# Minibinder variants against a GNAT family acetyltransferase

The starting design is an 88-residue minibinder that rests two helices against its target, an acetyltransferase of the GNAT family. All structures and changes in binding described here are computed, and none has been checked by measurement.

Target sequence: MGTSLAEIDVRHTAADSPEAAELLREYVTELVRRLQGSEPSSAEVDAAQAEQPNDDLTPPDGAFLLAYTAGRAAGCAGVRRLDTHTWELKRMFVRPSSRGLGVGRRLLEVAEEHARESGAETMVLDTRSDLIEARTLYAAHGYVEVSDYNGSVYADHWFAKLLT

Starting design: MIKRLKIEGIEVEIDADGKVKRIISEYPIDINNPRARRMAEMIVKKYQAAEEGDEAAAAMAKLLAKRLGKYLEKLEREAREREERERR

Modelled complex:
Amino acid sequence: MGTSLAEIDVRHTAADSPEAAELLREYVTELVRRLQGSEPSSAEVDAAQAEQPNDDLTPPDGAFLLAYTAGRAAGCAGVRRLDTHTWELKRMFVRPSSRGLGVGRRLLEVAEEHARESGAETMVLDTRSDLIEARTLYAAHGYVEVSDYNGSVYADHWFAKLLT
Amino acid sequence: MIKRLKIEGIEVEIDADGKVKRIISEYPIDINNPRARRMAEMIVKKYQAAEEGDEAAAAMAKLLAKRLGKYLEKLEREAREREERERR
């Protein structure tokens, strides 16, 4: 009996495509849910989503990625250039039903390769304390905690990795 | 002139220029903490927009105030843990 690993297909896509928009709204909903400990209203999600613009996740100085398993969208990530040598990972999200399958790892790998191919020497990111799954992923993949580089009031931790 | 804004259990004192002078909460805080100050400044900005009728800003001010509260709680916990390690 053979064991077959699920294929994870990561594609570049527009952040405003229907599939991307759906995942990004799920991401924001999860952020608000974890903050308040209860299901957010549509108005609360709308307000938080307005603080999360995605227009800089577009070529050539950005990108947006969707991951698929079994033909279904499973997660997303975005990257953007901060300066000549530094890119930033944003919007890392894996649907709860798709966790534990390596989706986050594949998204991170593709994001890093895209940044590297675009000239990045460093990848940075920020994240929240209550996003334990993402923090575990970053630590396992060579990210180290650094000082607050962007002043974000929405973040609790800042990380960096040399891509070279 | 000092104004006080109270939202979600956090009280922020601001001067006539809108600059944050003090953050009052359930937990003791260092007013010079730069992150707490940045969070409070954003809360004030959203609160002011809400007074002008921006309903999304009203919702966001509440969410940011909840974040500030959690951050202050974290700072208190970390200070307590440091004191316990130093007593060993």
């Amino acid at each position: 009996m053979g064991t077959s690993l699920a294929e994870i297909d990561v594609r570049h896509t527009a952040a405003d495509s229907p599939e991307a928009a759906e995942l990004l709204r799920e991401y924001v909903t999860e952020l608000v849910r974890r903050l308040q400990g209860s299901e957010p209203s549509s108005a609360e999600v709308d307000a938080a989503q307005a603080e999360q613009p995605n227009d800089d996740l577009t070529p050539p100085d950005g990108a947006f990625l969707l991951a698929y398993t079994a033909g279904r969208a499973a997660g997303c990530a975005g990257v953007r250039r901060l300066d000549t040598h530094t890119w930033e990972l944003k919007r890392m999200f894996v649907r709860p039903s798709s966790r534990g399958l390596g989706v986050g790892r594949r998204l991170l790998e593709v994001a890093e390769e895209h940044a590297r191919e675009s000239g990045a020497e460093t990848m940075v990111l920020d994240t929240r304390s209550d996003l334990i799954e993402a923090r575990t992923l970053y630590a396992a993949h060579g990210y180290v905690e650094v000082s607050d580089y962007n002043g974000s009031v929405y973040a609790d931790h800042w990380f960096a990795k040399l891509l070279t | 002139m000092i104004k006080r804004l109270k939202i979600e259990g956090i009280e922020v004192e601001i001067d006539a220029d809108g600059k944050v002078k003090r953050i009052i909460s359930e937990y003791p805080i260092d007013i010079n903490n730069p992150r707490a100050r940045r969070m409070a400044e954003m809360i004030v900005k959203k609160y002011q927009a809400a007074e002008e009728g921006d309903e999304a800003a009203a919702a966001m001010a509440k969410l940011l105030a909840k974040r500030l509260g959690k951050y202050l709680e974290k700072l208190e916990r970390e200070a307590r843990e440091r004191e316990e390690r130093e007593r060993r």

The binder's first helix lies along a target loop. Its Arg35 and Arg38 form salt bridges with target Asp148 and hydrogen bonds to the loop backbone, while its Met39 and Met42 rest against target Val153. Further along, binder Lys46 pairs with Glu51 on a target helix.

The second helix supplies much of the nonpolar contact. Its Ala56 meets target Ala47, its Met60 and Leu64 meet target Tyr154, and its Leu63 covers target Val32 and Leu35. Binder Lys66, Arg67 and Lys70 also gather around that leucine, and Arg67 reaches across to target Asp156. All substitutions below are in the binder.

## 1. Arg35Met

Adding Arg35Met to the binder should make binding weaker. In the first helix, the arginine pairs with target Asp148, hydrogen-bonds to the backbone of target Ser152 and Ala155, and lies against target Trp158. Methionine is long but can supply neither the charge nor the hydrogen bond donors, which probably explains the loss. The variant cannot be placed reliably on the target.

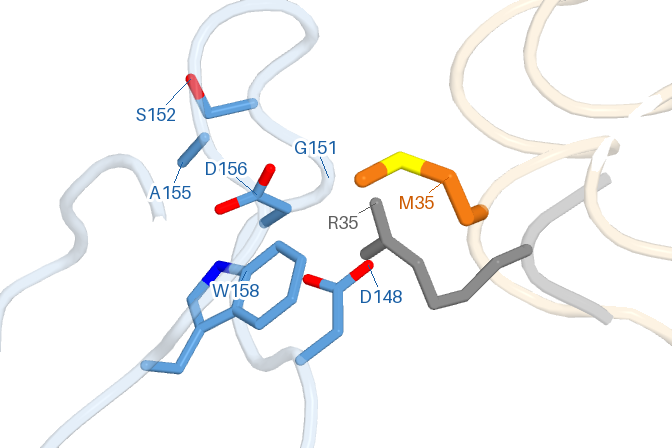
Arg35Met near target Asp148, Ser152, Ala155 and Trp158, with the old side chain gray, the new one orange and target residues blue. In every panel, a dashed line is a polar contact in that particular model; the discussion ignores those that don't recur across predictions.

## 2. Lys46Asn, Ala56Glu, Arg67Met, Lys74His

This variant combines Lys46Asn, Ala56Glu, Arg67Met and Lys74His, and the predicted verdict is destabilizing for binding. It removes the salt bridges to target Glu51 and Asp156 and puts an acid where alanine met target Ala47. Binder Lys74 has no lasting contact to lose. Giving up positive charge against an acidic surface is a plausible cause, but no dependable bound structure emerges and the four effects cannot be separated.

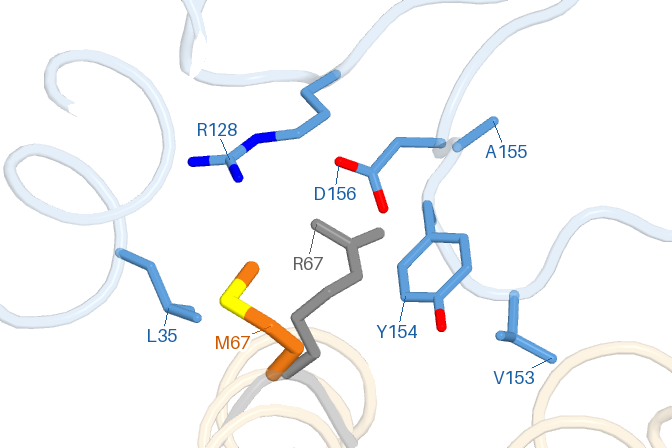
Arg67Met laid onto the earlier design's pose, near target Leu35, Tyr154 and Asp156.

## 3. Arg67Glu

Predicted binding by the Arg67Glu variant trails that of the starting design. The arginine, although close to target Arg128, pairs with target Asp156 and donates hydrogen bonds to the target backbone from Val153 to Ala155. Glutamate cannot donate those bonds and would probably repel the aspartate, though its actual placement is uncertain.

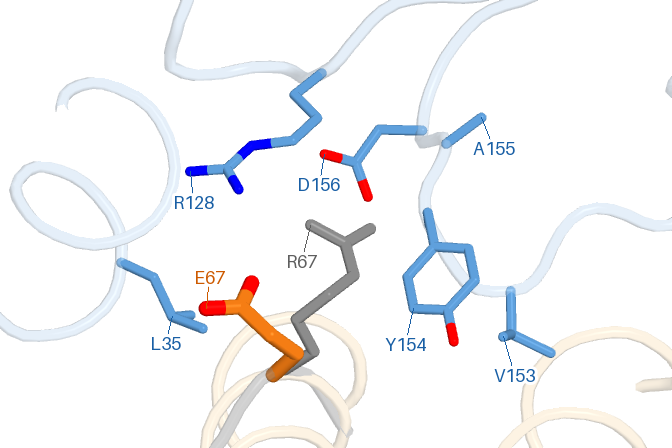
Arg67Glu overlaid on the earlier design's pose, with target Arg128, Tyr154 and Asp156.

## 4. Arg35Gln, Leu64Lys, Lys74Asp

For the variant with Arg35Gln, Leu64Lys and Lys74Asp, computed binding is weaker than that of the starting design. Glutamine gives up the salt bridge to target Asp148, lysine puts a charge where leucine touched target Tyr154, and aspartate reverses a charge on the second helix. Any of these could contribute, and the model offers no trustworthy arrangement to decide among them.

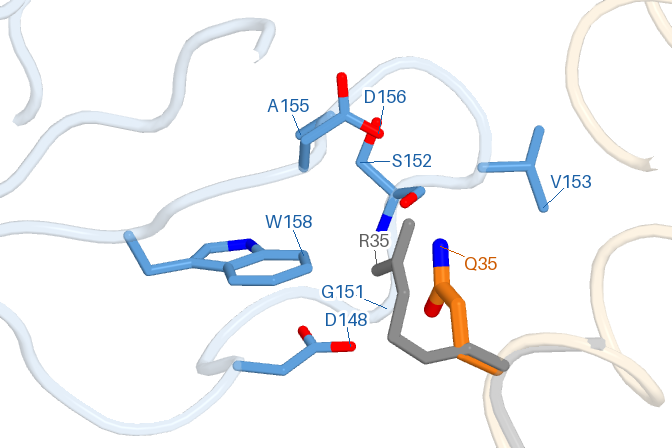
Arg35Gln laid onto the earlier design's pose, beside target Asp148, Asp156 and Trp158.

## 5. Arg35Glu, Lys66Gln, Arg67Thr

With Arg35Glu, Lys66Gln and Arg67Thr, interaction with the target is expected to be disfavored. The two arginines tie the binder to target Asp148, Asp156 and the loop backbone between them, while binder Lys66 leans on target Leu35. The new contacts are unresolved, but losing both arginines and facing an acidic loop with glutamate is a likely cost. The starting design remains the best so far.

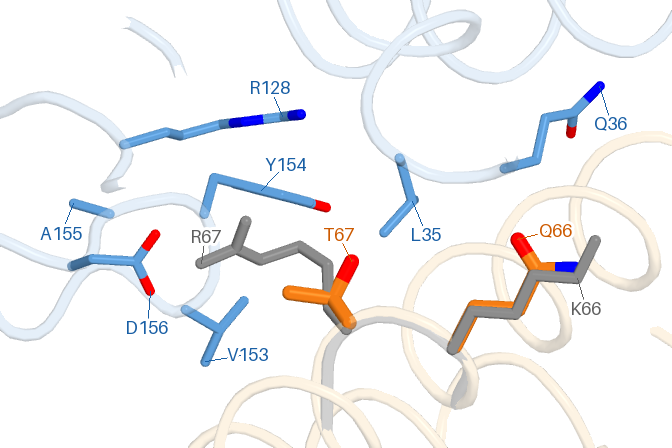
Arg67Thr and Lys66Gln on the earlier design's pose, near target Leu35, Gln36 and Asp156.

## 6. Ala59Val

Modelled engagement of the target by the Ala59Val variant intensifies greatly. Alanine at this second-helix position only grazes target Ala47, whereas valine sits against both that residue and target Glu44. Its two extra methyl groups appear to fill a gap between the helices. Elsewhere, binder Arg35 gains a hydrogen bond to the backbone of target Val153 and binder Lys66 gains one to target Gln36, while binder Arg67 loses its bond to target Ala155. Val59 is carried forward.

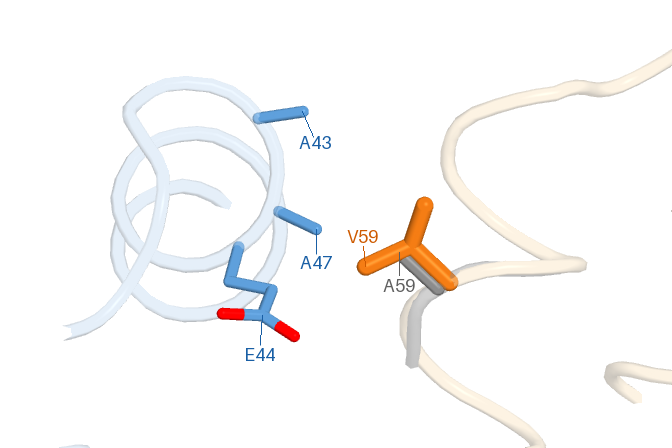
Ala59Val with target Ala43, Glu44 and Ala47.

## 7. Arg35Lys, Lys62Arg, Lys66Ile, Lys70Arg

Adding Arg35Lys, Lys62Arg, Lys66Ile and Lys70Arg to the best design so far should make binding tighter. Binder Lys62 has no steady partner, but arginine there hydrogen-bonds to target Gln36 and pairs with target Glu44. Binder Lys35 makes fewer backbone bonds than the arginine, yet keeps the one to target Ala155, along with the salt bridge this position now makes to target Asp156.

Binder Ile66 stays against target Leu35 while giving up the hydrogen bond to target Gln36, and binder Arg70 retains a bond to that leucine's backbone. The new links from Arg62 are an attractive explanation, though no variant isolates them. All four substitutions are kept.

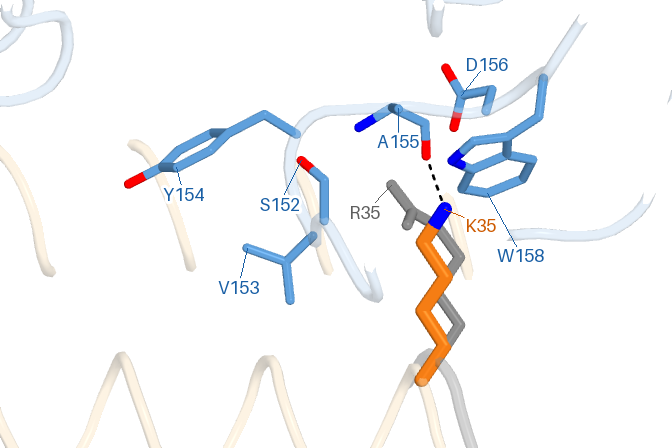
Arg35Lys beside target Val153, Ala155, Asp156 and Trp158.

## 8. Ala56Glu, Arg62Leu, Leu63Met, Arg70Lys

The substitutions are Ala56Glu, Arg62Leu, Leu63Met and Arg70Lys, and the computed verdict is strongly destabilizing for binding. Leucine cannot reproduce the polar links from binder Arg62 to target Gln36 and Glu44. The other changes alter side chains that meet target Ala47, Val32 and Leu35. With no reliable complex to inspect, the cost cannot be assigned to any one of them.

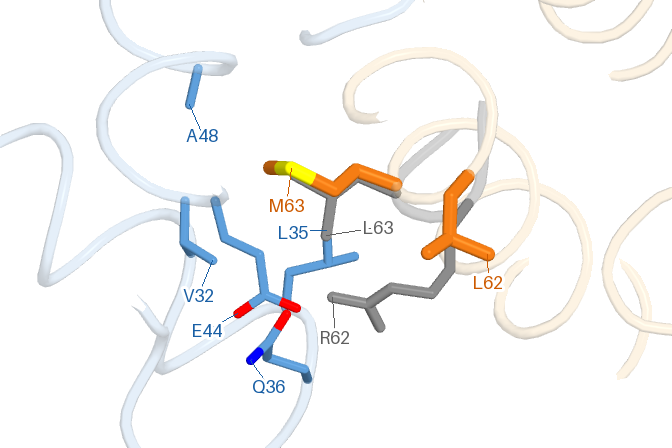
Leu63Met and Arg62Leu near target Val32, Leu35, Gln36 and Glu44.

## 9. Leu5Ile, Arg67Met, Lys74Arg

Predicted binding by the variant with Leu5Ile, Arg67Met and Lys74Arg surpasses that of the best design so far. Binder Met67 keeps the contacts with target Leu35 and Tyr154 and removes a positive charge from beside target Arg128, at the price of the arginine's polar bonds. Binder Arg74, at a previously idle position, takes over the salt bridge to target Asp156 and hydrogen-bonds to target Ser129. Binder position 5, in a strand, has no steady target contact before or after.

This handover may explain the contrast with variant 2, where Met67 comes with His74, although the other substitutions differ too. All three changes are carried forward.

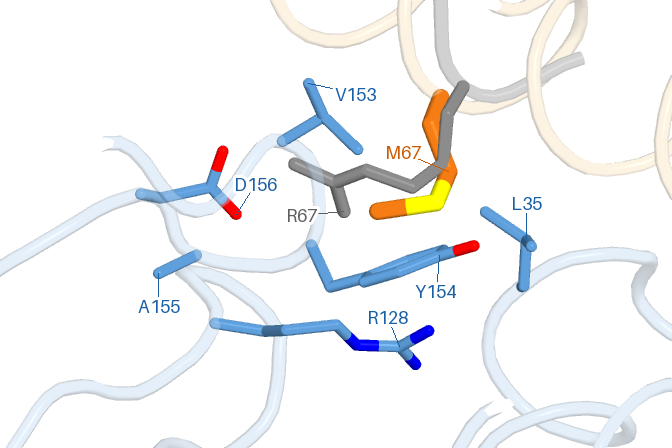
Arg67Met among target Leu35, Arg128, Tyr154 and Asp156.

## 10. Lys35Arg, Lys46Glu, Leu63Met, Arg74Lys

For the variant with Lys35Arg, Lys46Glu, Leu63Met and Arg74Lys, modelled binding is far weaker than that of the best design so far. Binder Glu46 faces target Glu51 with a like charge in place of a salt bridge. Binder positions 35 and 74 bond to the loop backbone but no longer pair with target Asp156, and binder Arg38 loses its pairing with target Asp148. Binder Met63 additionally reaches target Glu44 and Ala48, apparently too little to offset the poorer electrostatics.

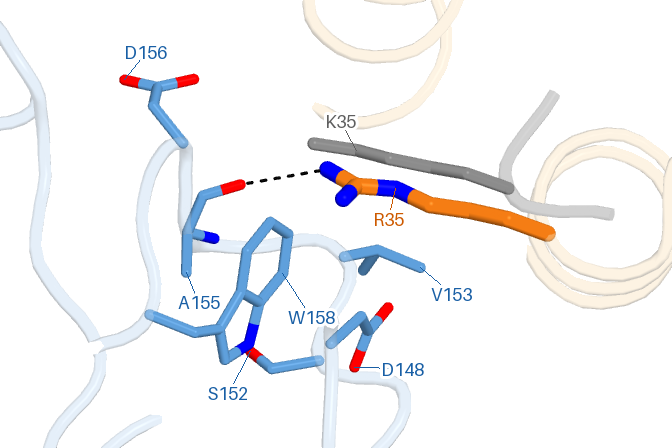
Lys35Arg with target Asp148, Ala155 and Asp156.

## 11. Lys46His, Val59Trp, Ile66Tyr, Met67Trp

With Lys46His, Val59Trp, Ile66Tyr and Met67Trp, interaction is predicted to be heavily disfavored. Histidine, mostly neutral, is a poor replacement partner for target Glu51. Large rings replace side chains that already fit against target Glu44, Ala47, Leu35 and Tyr154. Crowding is a reasonable guess, but the variant finds no convincing placement that would show it.

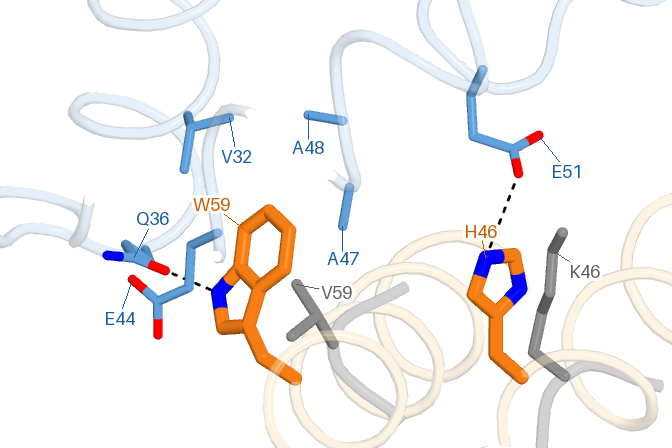
Val59Trp and Lys46His near target Glu44, Ala47 and Glu51.

## 12. Arg38Ser, Met60Gly, Ile66Val

Computed engagement by the variant with Arg38Ser, Met60Gly and Ile66Val wanes sharply. Serine cannot form the salt bridge to target Asp148, and valine shortens a side chain touching target Leu35 and Gln36. Glycine removes a side chain spanning target Ala47, Ala48, Glu51 and Tyr154, and may also loosen the binder's helix. These readings rest on the old contacts, since the new ones are uncertain.

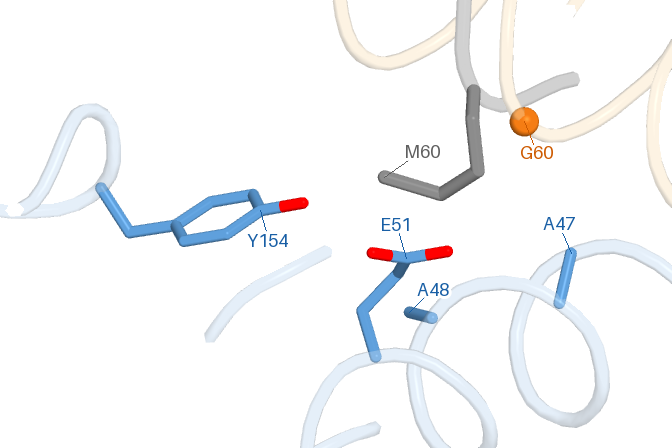
Met60Gly with target Ala47, Ala48, Glu51 and Tyr154.

## 13. Arg70Lys

Adding Arg70Lys should leave binding about the same. The arginine hydrogen-bonds to the backbone of target Arg34 and Leu35 and pairs with target Asp130, whereas lysine only rests against the leucine. The contacts do not explain why losing these bonds costs so little. Arg70 stays in the design.

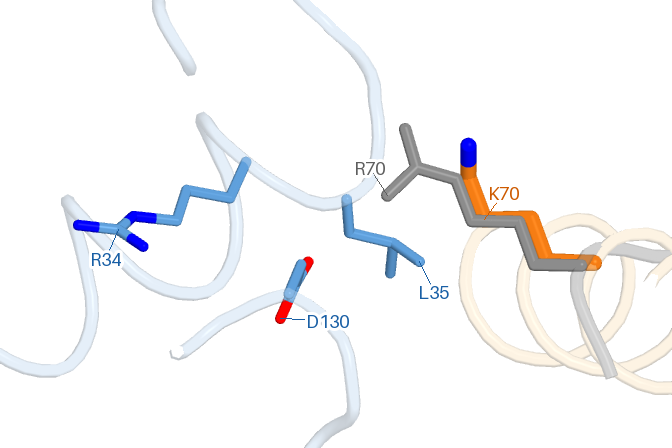
Arg70Lys beside target Arg34, Leu35 and Asp130.

## 14. Arg38Phe, Lys46Thr, Met67Arg, Arg70Tyr

This variant carries Arg38Phe, Lys46Thr, Met67Arg and Arg70Tyr, and the predicted verdict is severely destabilizing for binding. It removes the charged partners of target Asp148, Glu51 and Asp130, and restores an arginine that earlier sat near target Arg128. No bound arrangement is well supported. Variant 13 suggests the bridge to target Asp130 is dispensable, making the other two bridges likelier contributors to the loss.

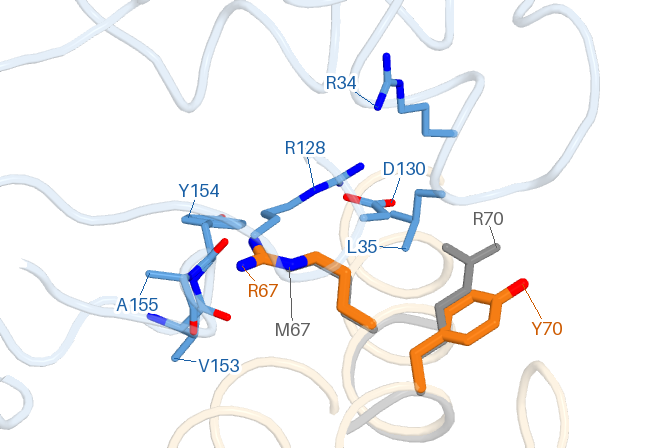
Met67Arg and Arg70Tyr laid onto the earlier design's pose, near target Leu35, Arg128 and Asp130.

## 15. Lys35Tyr

Modelled binding by the Lys35Tyr variant trails that of the best design so far. Tyrosine keeps the backbone bond to target Ala155 and lies against it and target Asp156 and Trp158, but forms no salt bridge. Binder Leu64 and Arg74 also gain contacts with target Val153 and His157, respectively. Positive charge seems to be worth more here than added surface, in agreement with variant 1.

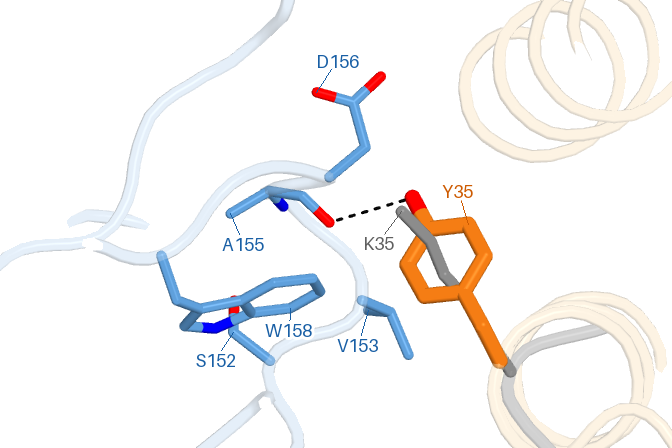
Lys35Tyr with target Ala155, Asp156 and Trp158.

## 16. Lys46Arg, Met60Tyr, Leu64Ile

For the variant with Lys46Arg, Met60Tyr and Leu64Ile, expected binding is much weaker than that of the best design so far. Binder Arg46 preserves the bridge to target Glu51. Binder Tyr60 hydrogen-bonds to target Tyr154 but leaves target Ala47 and Ala48, and binder Ile64 loses the leucine's contact with target Tyr154. The salt bridges from binder Lys35 and Arg38 also disappear, suggesting that the altered shapes disturb how both helices sit.

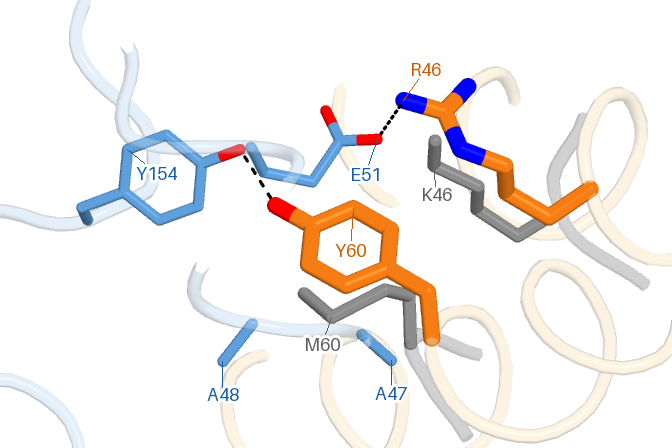
Met60Tyr and Lys46Arg near target Ala47, Ala48, Glu51 and Tyr154.

## 17. Ala56Glu

With Ala56Glu alone, interaction is predicted to be disfavored. Glutamate still touches target Ala47 but finds no charged partner. Binder Met60 loses contact with target Ala48, while binder Arg74 gains some with target Asp156. An extra negative charge is probably unwelcome beside this acidic target helix, and may also have contributed in variants 2 and 8.

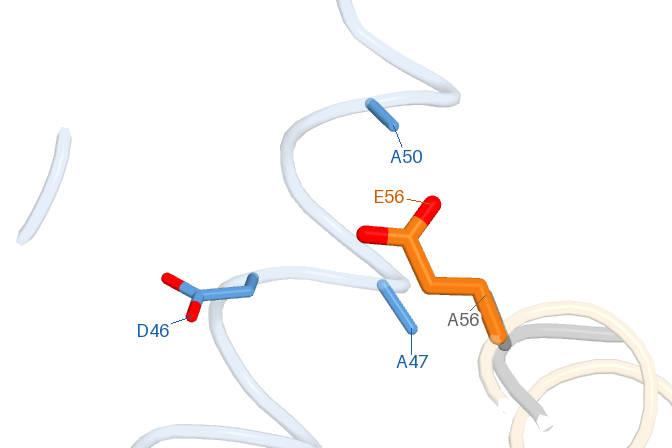
Ala56Glu beside target Asp46, Ala47 and Ala50.

## 18. Lys35Ala, Lys46Leu, Arg62Glu

Predicted engagement by the variant with Lys35Ala, Lys46Leu and Arg62Glu falls steeply. The replaced residues pair with target Asp156, Glu51 and Glu44, respectively. Alanine and leucine are uncharged, and the new glutamate could repel target Glu44. Lost charge pairing across both helices is the likely cause, though the model cannot position this variant with confidence.

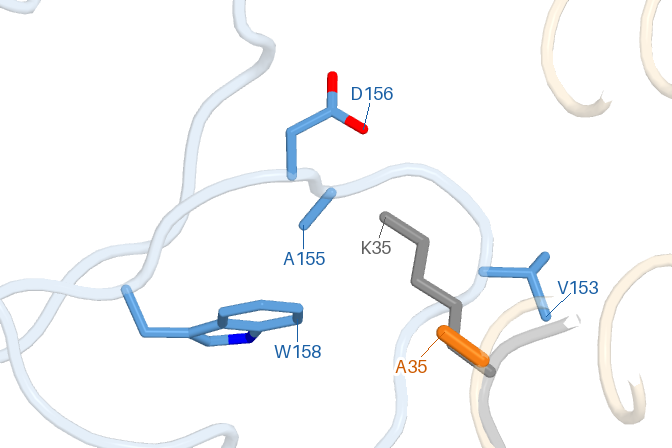
Lys35Ala overlaid on the earlier design's pose, with target Ala155, Asp156 and Trp158.

## The final design and what the target wants

The best design overall is variant 9, predicted to bind far better than the start and modelled with a confident interface. It carries Leu5Ile, Arg35Lys, Ala59Val, Lys62Arg, Lys66Ile, Arg67Met, Lys70Arg and Lys74Arg.

Final design: MIKRIKIEGIEVEIDADGKVKRIISEYPIDINNPKARRMAEMIVKKYQAAEEGDEAAAVMARLLAIMLGRYLERLEREAREREERERR

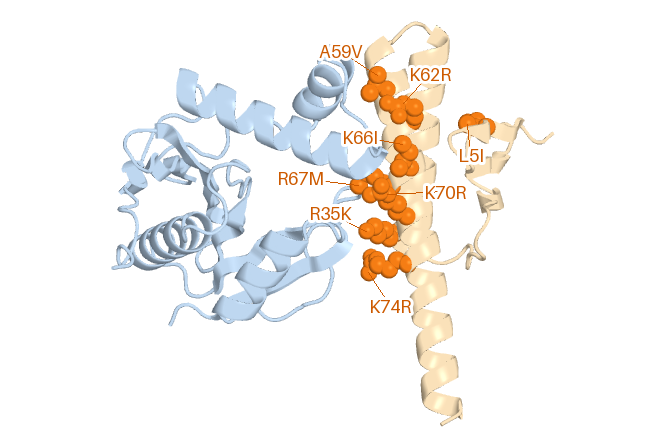
The final complex, with the target pale blue, the binder pale orange and side chains that differ from the start as orange spheres.

The predictions favor a nonpolar center made of moderately sized side chains. Binder Val59, against target Glu44 and Ala47, is the one gain traced to a single substitution. Binder Met60, Leu63, Leu64, Ile66 and Met67 cover the patch around target Val32, Leu35 and Tyr154, while binder Met39 and Met42 cover target Val153.

Around that center, they favor positive side chains facing the target's acids: binder Lys35 and Arg74 at target Asp156, binder Arg38 at target Asp148, binder Lys46 at target Glu51, and binder Arg62 at target Glu44. Binder position 70 accepts lysine or arginine, and methionine suits position 67 when accompanied by Arg74.

Single substitutions argue against uncharged replacements at binder position 35 and against glutamate at 56 or 67. Combined substitutions suggest, less directly, avoiding acids at 46 and 62, glycine at 60, and bulky aromatic rings along the contact face of the second helix.